A helical phenylalanine, with an arginine immediately before it, marks the site addressed here on a DUF1636 domain-containing protein from Alphaproteobacteria. The binder is a nanobody, and residues are numbered sequentially along each chain, not by an antibody scheme. All structures and effects described are computational predictions, and none has been checked by experiment.

Target sequence: MTAACMQGCTRSVALSVRAPGKMAYLFGETGIADVVDIVTFIEMYSASPDGDLADARPLGQLRFKAIARIPA

Starting nanobody: QVQLQESGGGLVQAGGSLRLSCAASGGSVSDYTMAWFRQAPGKAREFAAGITASDSYIDYEDSVKGRFTISRDNAKNTMYLQMNSLKPEDTAVYYCAANSWEIPSRIRAEDYYDYWGKGTQVTVSS

Folding the sequences together gives this model.
Amino acid sequence: MTAACMQGCTRSVALSVRAPGKMAYLFGETGIADVVDIVTFIEMYSASPDGDLADARPLGQLRFKAIARIPA
Amino acid sequence: QVQLQESGGGLVQAGGSLRLSCAASGGSVSDYTMAWFRQAPGKAREFAAGITASDSYIDYEDSVKGRFTISRDNAKNTMYLQMNSLKPEDTAVYYCAANSWEIPSRIRAEDYYDYWGKGTQVTVSS
Repeated sequence: MTAACMQGCTRSVALSVRAPGKMAYLFGETGIADVVDIVTFIEMYSASPDGDLADARPLGQLRFKAIARIPA
Repeated sequence: QVQLQESGGGLVQAGGSLRLSCAASGGSVSDYTMAWFRQAPGKAREFAAGITASDSYIDYEDSVKGRFTISRDNAKNTMYLQMNSLKPEDTAVYYCAANSWEIPSRIRAEDYYDYWGKGTQVTVSS
């Protein structure tokens, strides 16, 4: 699993999460307020064989910050 | 996981109106980007209308714009499609679909949606 945090300026952070054979995710406008939801996402992603997280409701506001869900 | 059930389909004469309902269970409609797709006999399933979870964006396919209205009633946990000025070309099975992610640029894409109803038939006679 690969997660990359791209910081620009003092504002929001882009986050990319991917792993071989799994759906890749790109989030925008993430920050400190999202840390708990990001941890939840990583746990769910790690447990998912294909990374396809169909039910994003446990992720709170993070689900509204997704920019892309990219099939493996 | 959310389950979706369409209702309100039927036979109607051209120029008439129908309102389709998509009742949700196992989840709140306010948590989902939702859409209506339709499939005419022998054709691919195509986007008709969609509404984001935040209600910040509503989109219509060009052929239904101005005639169809998508809406959501959170208290009844139901999405609606009000279809006016119906034409024979609107004859199709109508499906409601939902996604718990919100990516507005993908609202028209069939493969964006993870949850689907079984469909309701709409037949418009000339």

At the start, CDR3 makes most of the contacts. Its W101 sits among target Y25, F27, F41, A56, L59, R63, A66 and R69, while I103 lies along target residues 66 to 69. In CDR1, D31 and Y32 meet target R57. Each design is built on the running best and compared with it.

## Design 1: S100A

S100A, in CDR3, is predicted to destabilize the complex. The serine hydrogen-bonds to the backbone of target A54 and A56 and rests against D55 and A56. With alanine, the nanobody cannot be placed reliably, suggesting that the hydroxyl helps position CDR3 on this target loop.

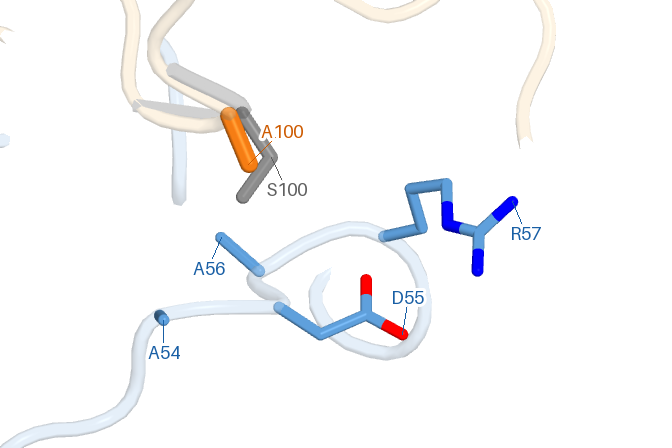
S100A beside target A54, D55, A56 and R57, with the old side chain in gray, the new one in orange and target residues in blue. Only one of the repeated predictions is pictured each time, with dashes for its possible hydrogen bonds; the text follows the consensus of the predictions, so the two can differ.

## Design 2: S100N

With S100N, the prediction is again a less stable complex, and no dependable binding mode emerges. Asparagine can form hydrogen bonds, but its larger amide probably cannot reproduce those of serine with the target backbone. The starting sequence remains the running best.

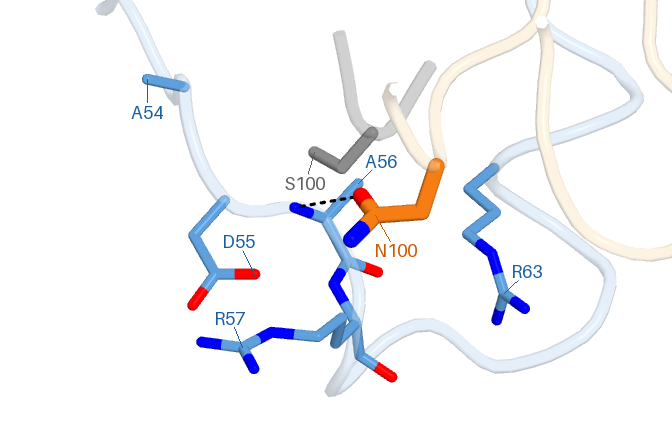
S100N with target residues A54 to R57 and R63.

## Design 3: Y57T, S100Y and D114R

Together, Y57T, S100Y and D114R are predicted to stabilize the complex greatly, and all three are carried forward. Binder Y100 gives up the serine's hydrogen bonds but lies against target D55 and R57, hydrogen-bonds to R57, and bonds through its backbone to R63. In CDR3, D114R trades a salt bridge with target R69 for one with D52, so the nearby like charge is now R69 instead of D52. Binder position 57, in CDR2, makes no lasting contact before or after.

Elsewhere, binder S54 reaches target F64, the backbone of binder D31 bonds to R63, and binder Y32 leaves R57. The gain cannot be assigned to any single mutation.

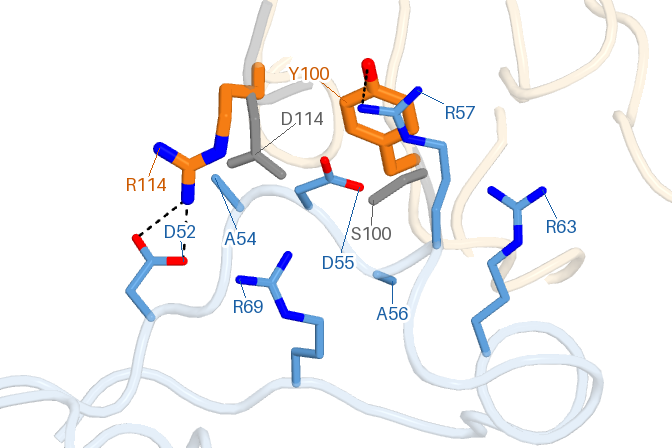
S100Y and D114R among target D52, A54, D55, R57, R63 and R69.

## Design 4: S54T, N99V and Y115F

The combination of S54T, N99V and Y115F is predicted to destabilize the complex severely and is dropped. In CDR2, threonine only grazes target F64, which serine contacts fully. In CDR3, valine loses the asparagine's marginal contact with target R69, while position 115 brushes target A54 with either ring. These modest shifts do not reveal which mutation is responsible.

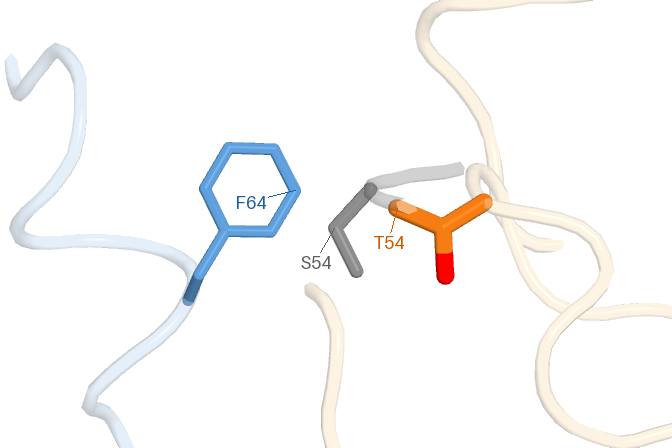
S54T next to target F64.

## Design 5: Y100D, E102Y and R114L

A large predicted loss of stability follows from Y100D, E102Y and R114L, all in CDR3. The original residues engage target D55, R57 and R63 (Y100), F64 (E102), and D52 and A54 (R114); the mutant has no reliable placement. Removing an aromatic ring and a salt bridge while putting an acid near target D55 could all contribute. Design 3 remains the running best.

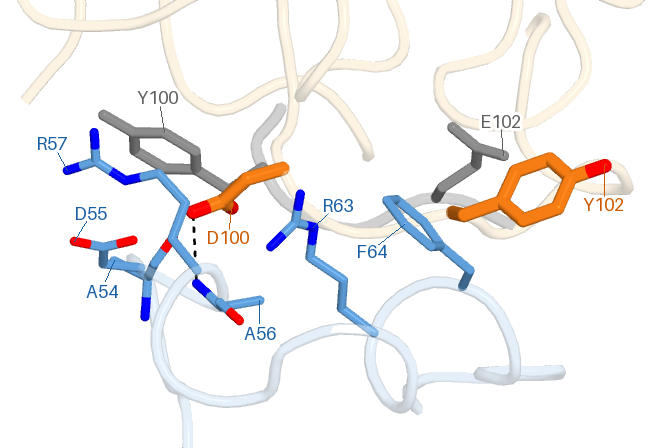
Y100D and E102Y with target D55, R57, R63 and F64.

## Design 6: N99D

N99D is predicted to stabilize the complex and joins the running best. The asparagine just reaches target R69, whereas the aspartate has no persistent partner. Binder D31 also loses its salt bridge to target R63, and the S54 contact with target F64 and the W101 contact with R63 lapse. The contacts do not explain the gain, although longer-range attraction to R69 is plausible.

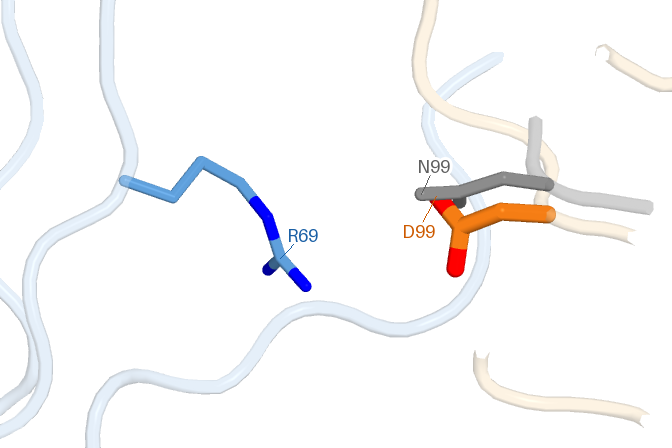
N99D near target R69.

## Design 7: E102Q

E102Q leaves predicted stability essentially unchanged and is not retained. Glutamate and glutamine both rest against target F64, which suggests that this contact relies on their shared shape more than on a negative charge.

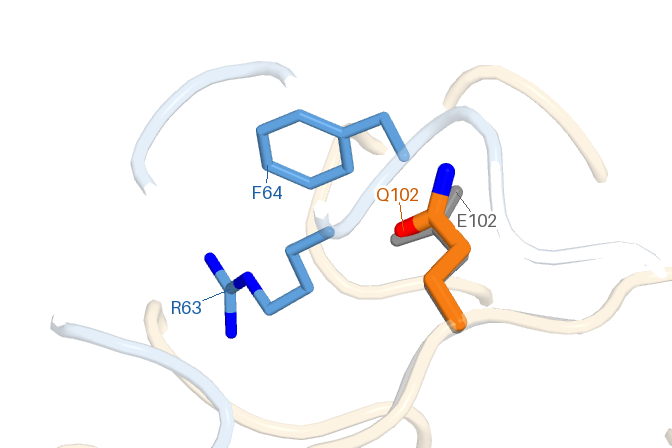
E102Q beside target R63 and F64.

## Design 8: S105Q

S105Q, in CDR3, is predicted neither to stabilize nor to destabilize the complex. Serine skims target I67, and the longer glutamine skims A66 as well. Binder D99 gains a salt bridge to target R69, and the backbone of binder Y112 gains a hydrogen bond to it, without net benefit. Serine stays.

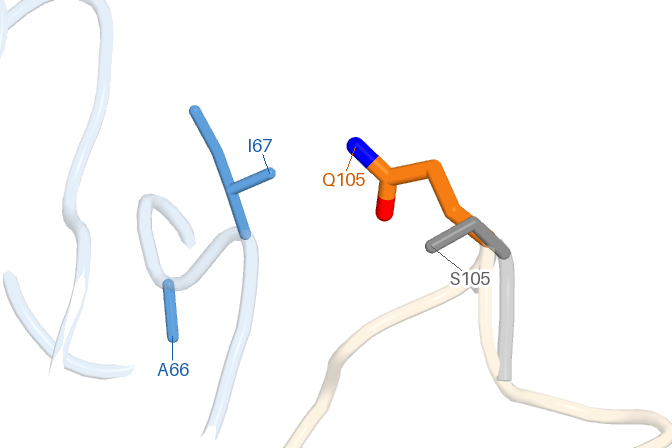
S105Q alongside target A66 and I67.

## Design 9: P104R

The complex is predicted to be stabilized by P104R, which enters the running best. Neither proline nor arginine at this CDR3 position contacts the target consistently. However, binder D31 regains its salt bridge to target R63, binder S54 returns to F64, and W101 contacts F41. The effect is probably indirect: removing proline's backbone constraint may let CDR3 settle more favorably.

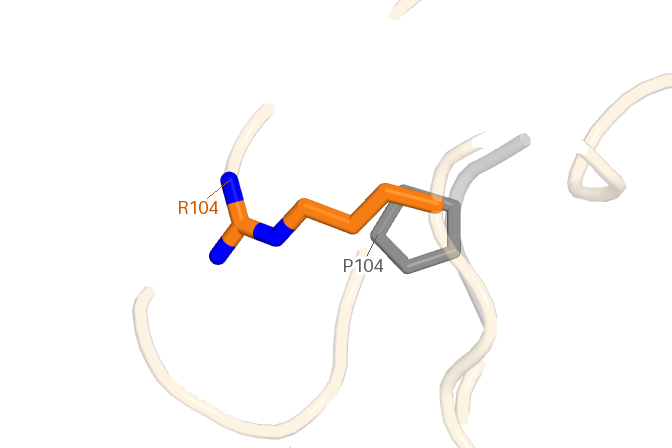
P104R, with no target residue close enough to be drawn.

## Design 10: S54T

On its own, S54T is predicted to destabilize the complex, so serine is kept. Both residues contact target F64, but with threonine, binder W101 loses its contact with target F41. Branching next to the backbone may shift how the nanobody sits, and may also have contributed to the loss in design 4.

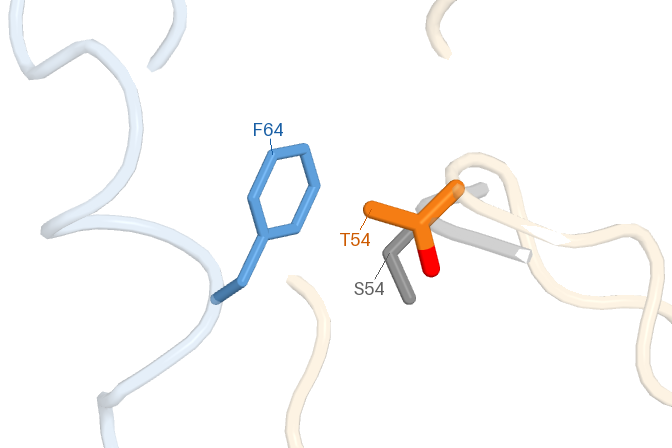
S54T against target F64.

## Design 11: S28T

Predicted stability is about the same with S28T, which is not adopted. This CDR1 position has no sustained target contact with either residue. The salt bridge from binder D31 to target R63 disappears at no evident cost.

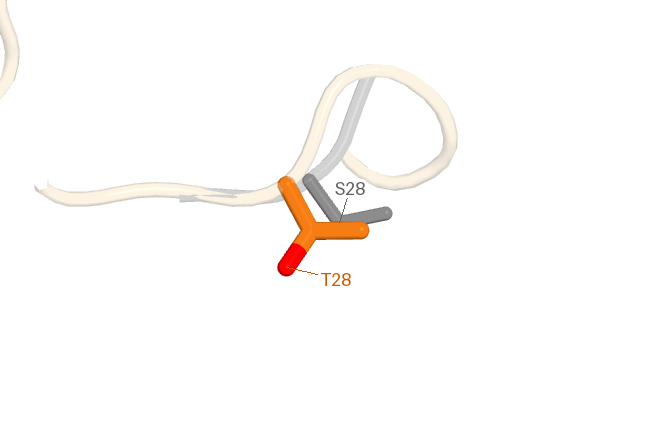
S28T, with no target residue near enough to be shown.

## Design 12: S54M

S54M has no appreciable effect on predicted stability, and the running best stands. Methionine contacts target F64 as serine does, while target R63 loses its contacts with the binder's W101 and the charge of D31. Since this long, flexible side chain is tolerated, size alone is unlikely to explain the threonine result.

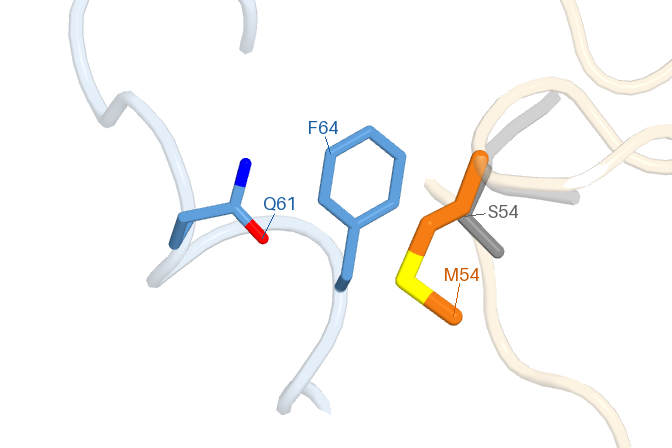
S54M with target Q61 and F64.

## Design 13: W101R

W101R is predicted to destabilize the complex sharply and is rejected. Tryptophan occupies the largely hydrophobic pocket formed by target Y25, F27, F41, L59 and their neighbors, and hydrogen-bonds to the backbone of target L53. With arginine, no convincing binding mode remains. It lacks the broad ring and would bring positive charge close to target R63 and R69, both likely penalties.

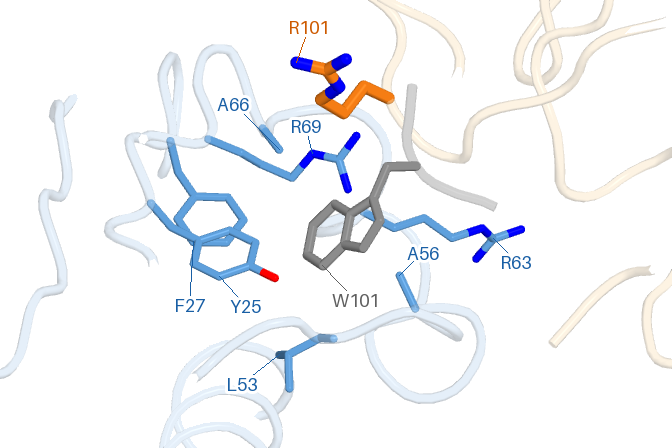
W101R among target Y25, F27, L53, A56, R63, A66 and R69.

## Design 14: E102R

Destabilization is predicted for E102R, so glutamate stays. Arginine keeps the contact with target F64 and adds a hydrogen bond to its backbone, but binder W101 loses target F41 and binder I103 loses target I67. Given that neutral glutamine is tolerated, arginine's extra length or its charge near target R63 may be unsettling the adjacent hydrophobic contacts.

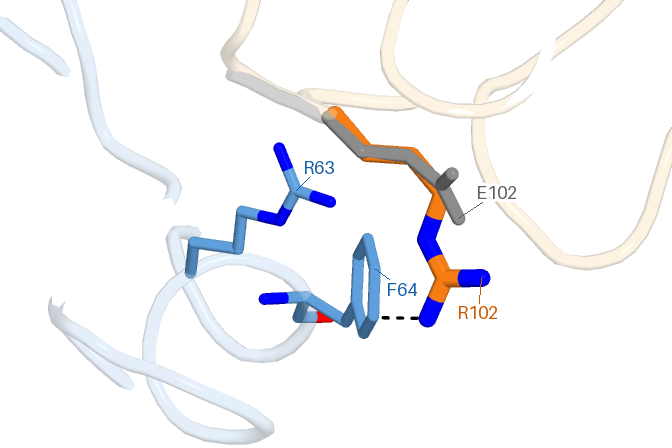
E102R next to target R63 and F64.

## Design 15: Y100P

Y100P is predicted to destabilize the complex strongly and is discarded. Proline touches only target A56, forfeiting the tyrosine's contacts with D55 and R57 and its backbone bond to R63, consistent with proline lacking both an aromatic ring and a backbone NH. Binder D31 loses its salt bridge to target R57 and its backbone bond to R63. A new backbone hydrogen bond between binder E102 and R63 does not compensate.

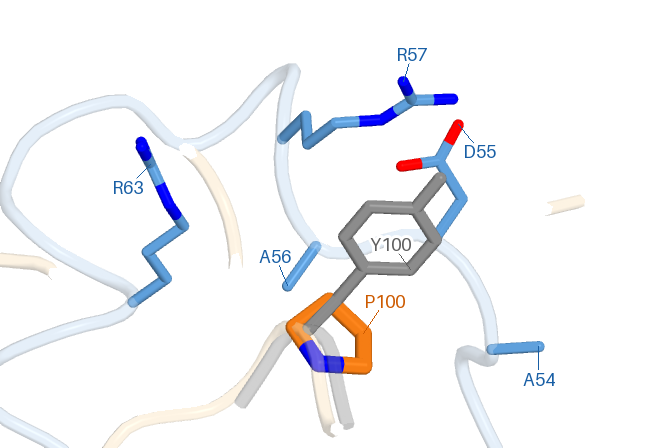
Y100P with target residues A54 to R57 and R63.

## Design 16: S54Q

With S54Q, the complex is predicted to be about as stable as before, and the mutation is not kept. Like methionine, glutamine maintains the contact with target F64, while the D31 salt bridge and W101 contact with target R63 drop out. The position appears to accept polar and nonpolar chains that are unbranched near the backbone.

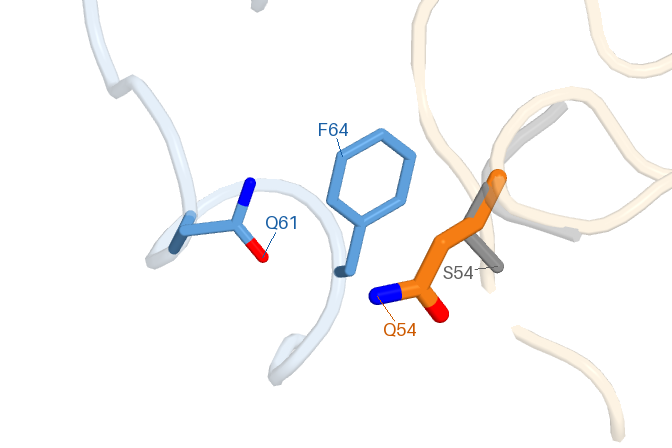
S54Q beside target Q61 and F64.

## Design 17: Y100H

Y100H brings a large predicted destabilization and is not adopted. Histidine preserves the contacts with target D55 and R57 and the backbone bond to R63, but not the hydrogen bond to R57. Binder D31 loses its salt bridge to R63, and new contacts from binder D99 and Y112 to target R69 fail to offset these changes. Tyrosine's reach and hydroxyl therefore appear to matter beyond its aromatic character.

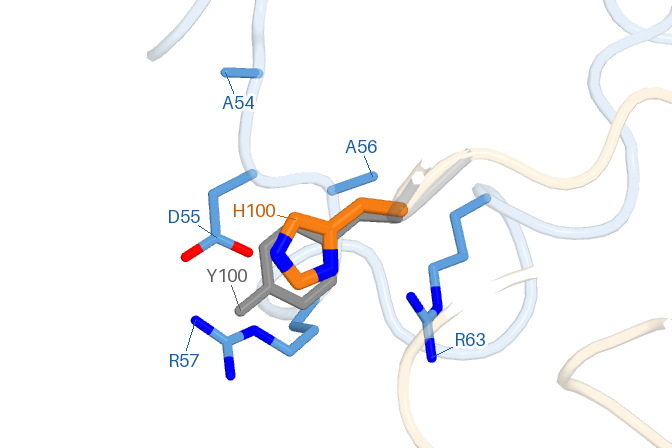
Y100H among target D55, A56, R57 and R63.

## What the target favors

The best design overall is design 9, carrying Y57T, N99D, S100Y, P104R and D114R. Its interface is modelled with confidence, and the complex is predicted to be far more stable than the starting one.

Final nanobody: QVQLQESGGGLVQAGGSLRLSCAASGGSVSDYTMAWFRQAPGKAREFAAGITASDSTIDYEDSVKGRFTISRDNAKNTMYLQMNSLKPEDTAVYYCAADYWEIRSRIRAEDYYRYWGKGTQVTVSS

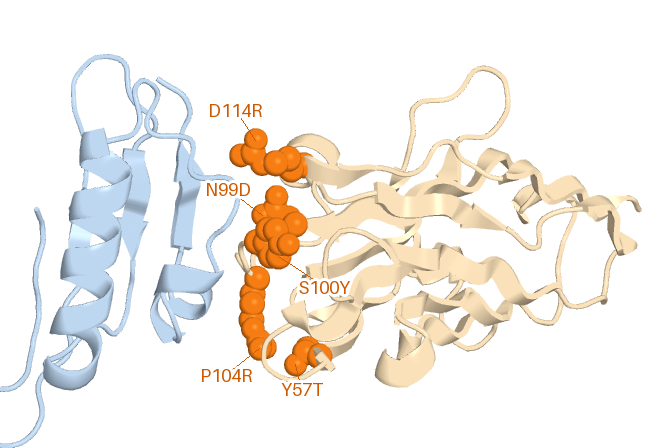
The final complex, with the target in pale blue, the binder in pale orange and side chains that differ from the start as orange spheres.

The predictions favor an interface centered on CDR3, with tryptophan at binder position 101 filling the hydrophobic pocket and tyrosine at 100 lying against and hydrogen-bonding to target R57. Around this pair, hydrophobic I103 covers target residues 66 to 69, acidic D31 pairs with target R57 and R63, and basic R114 pairs with target D52, although none of these three is varied alone. Target F64 accepts glutamate or glutamine at binder position 102, and serine, methionine or glutamine at binder position 54. Aspartate at 99 and arginine at 104 are favored despite making no steady contact.

The predictions argue against arginine at binder positions 101 and 102, threonine at 54, and alanine, asparagine, proline or histidine at 100. Added peripheral contacts are not enough in themselves: the favored designs keep the tyrosine and tryptophan well seated.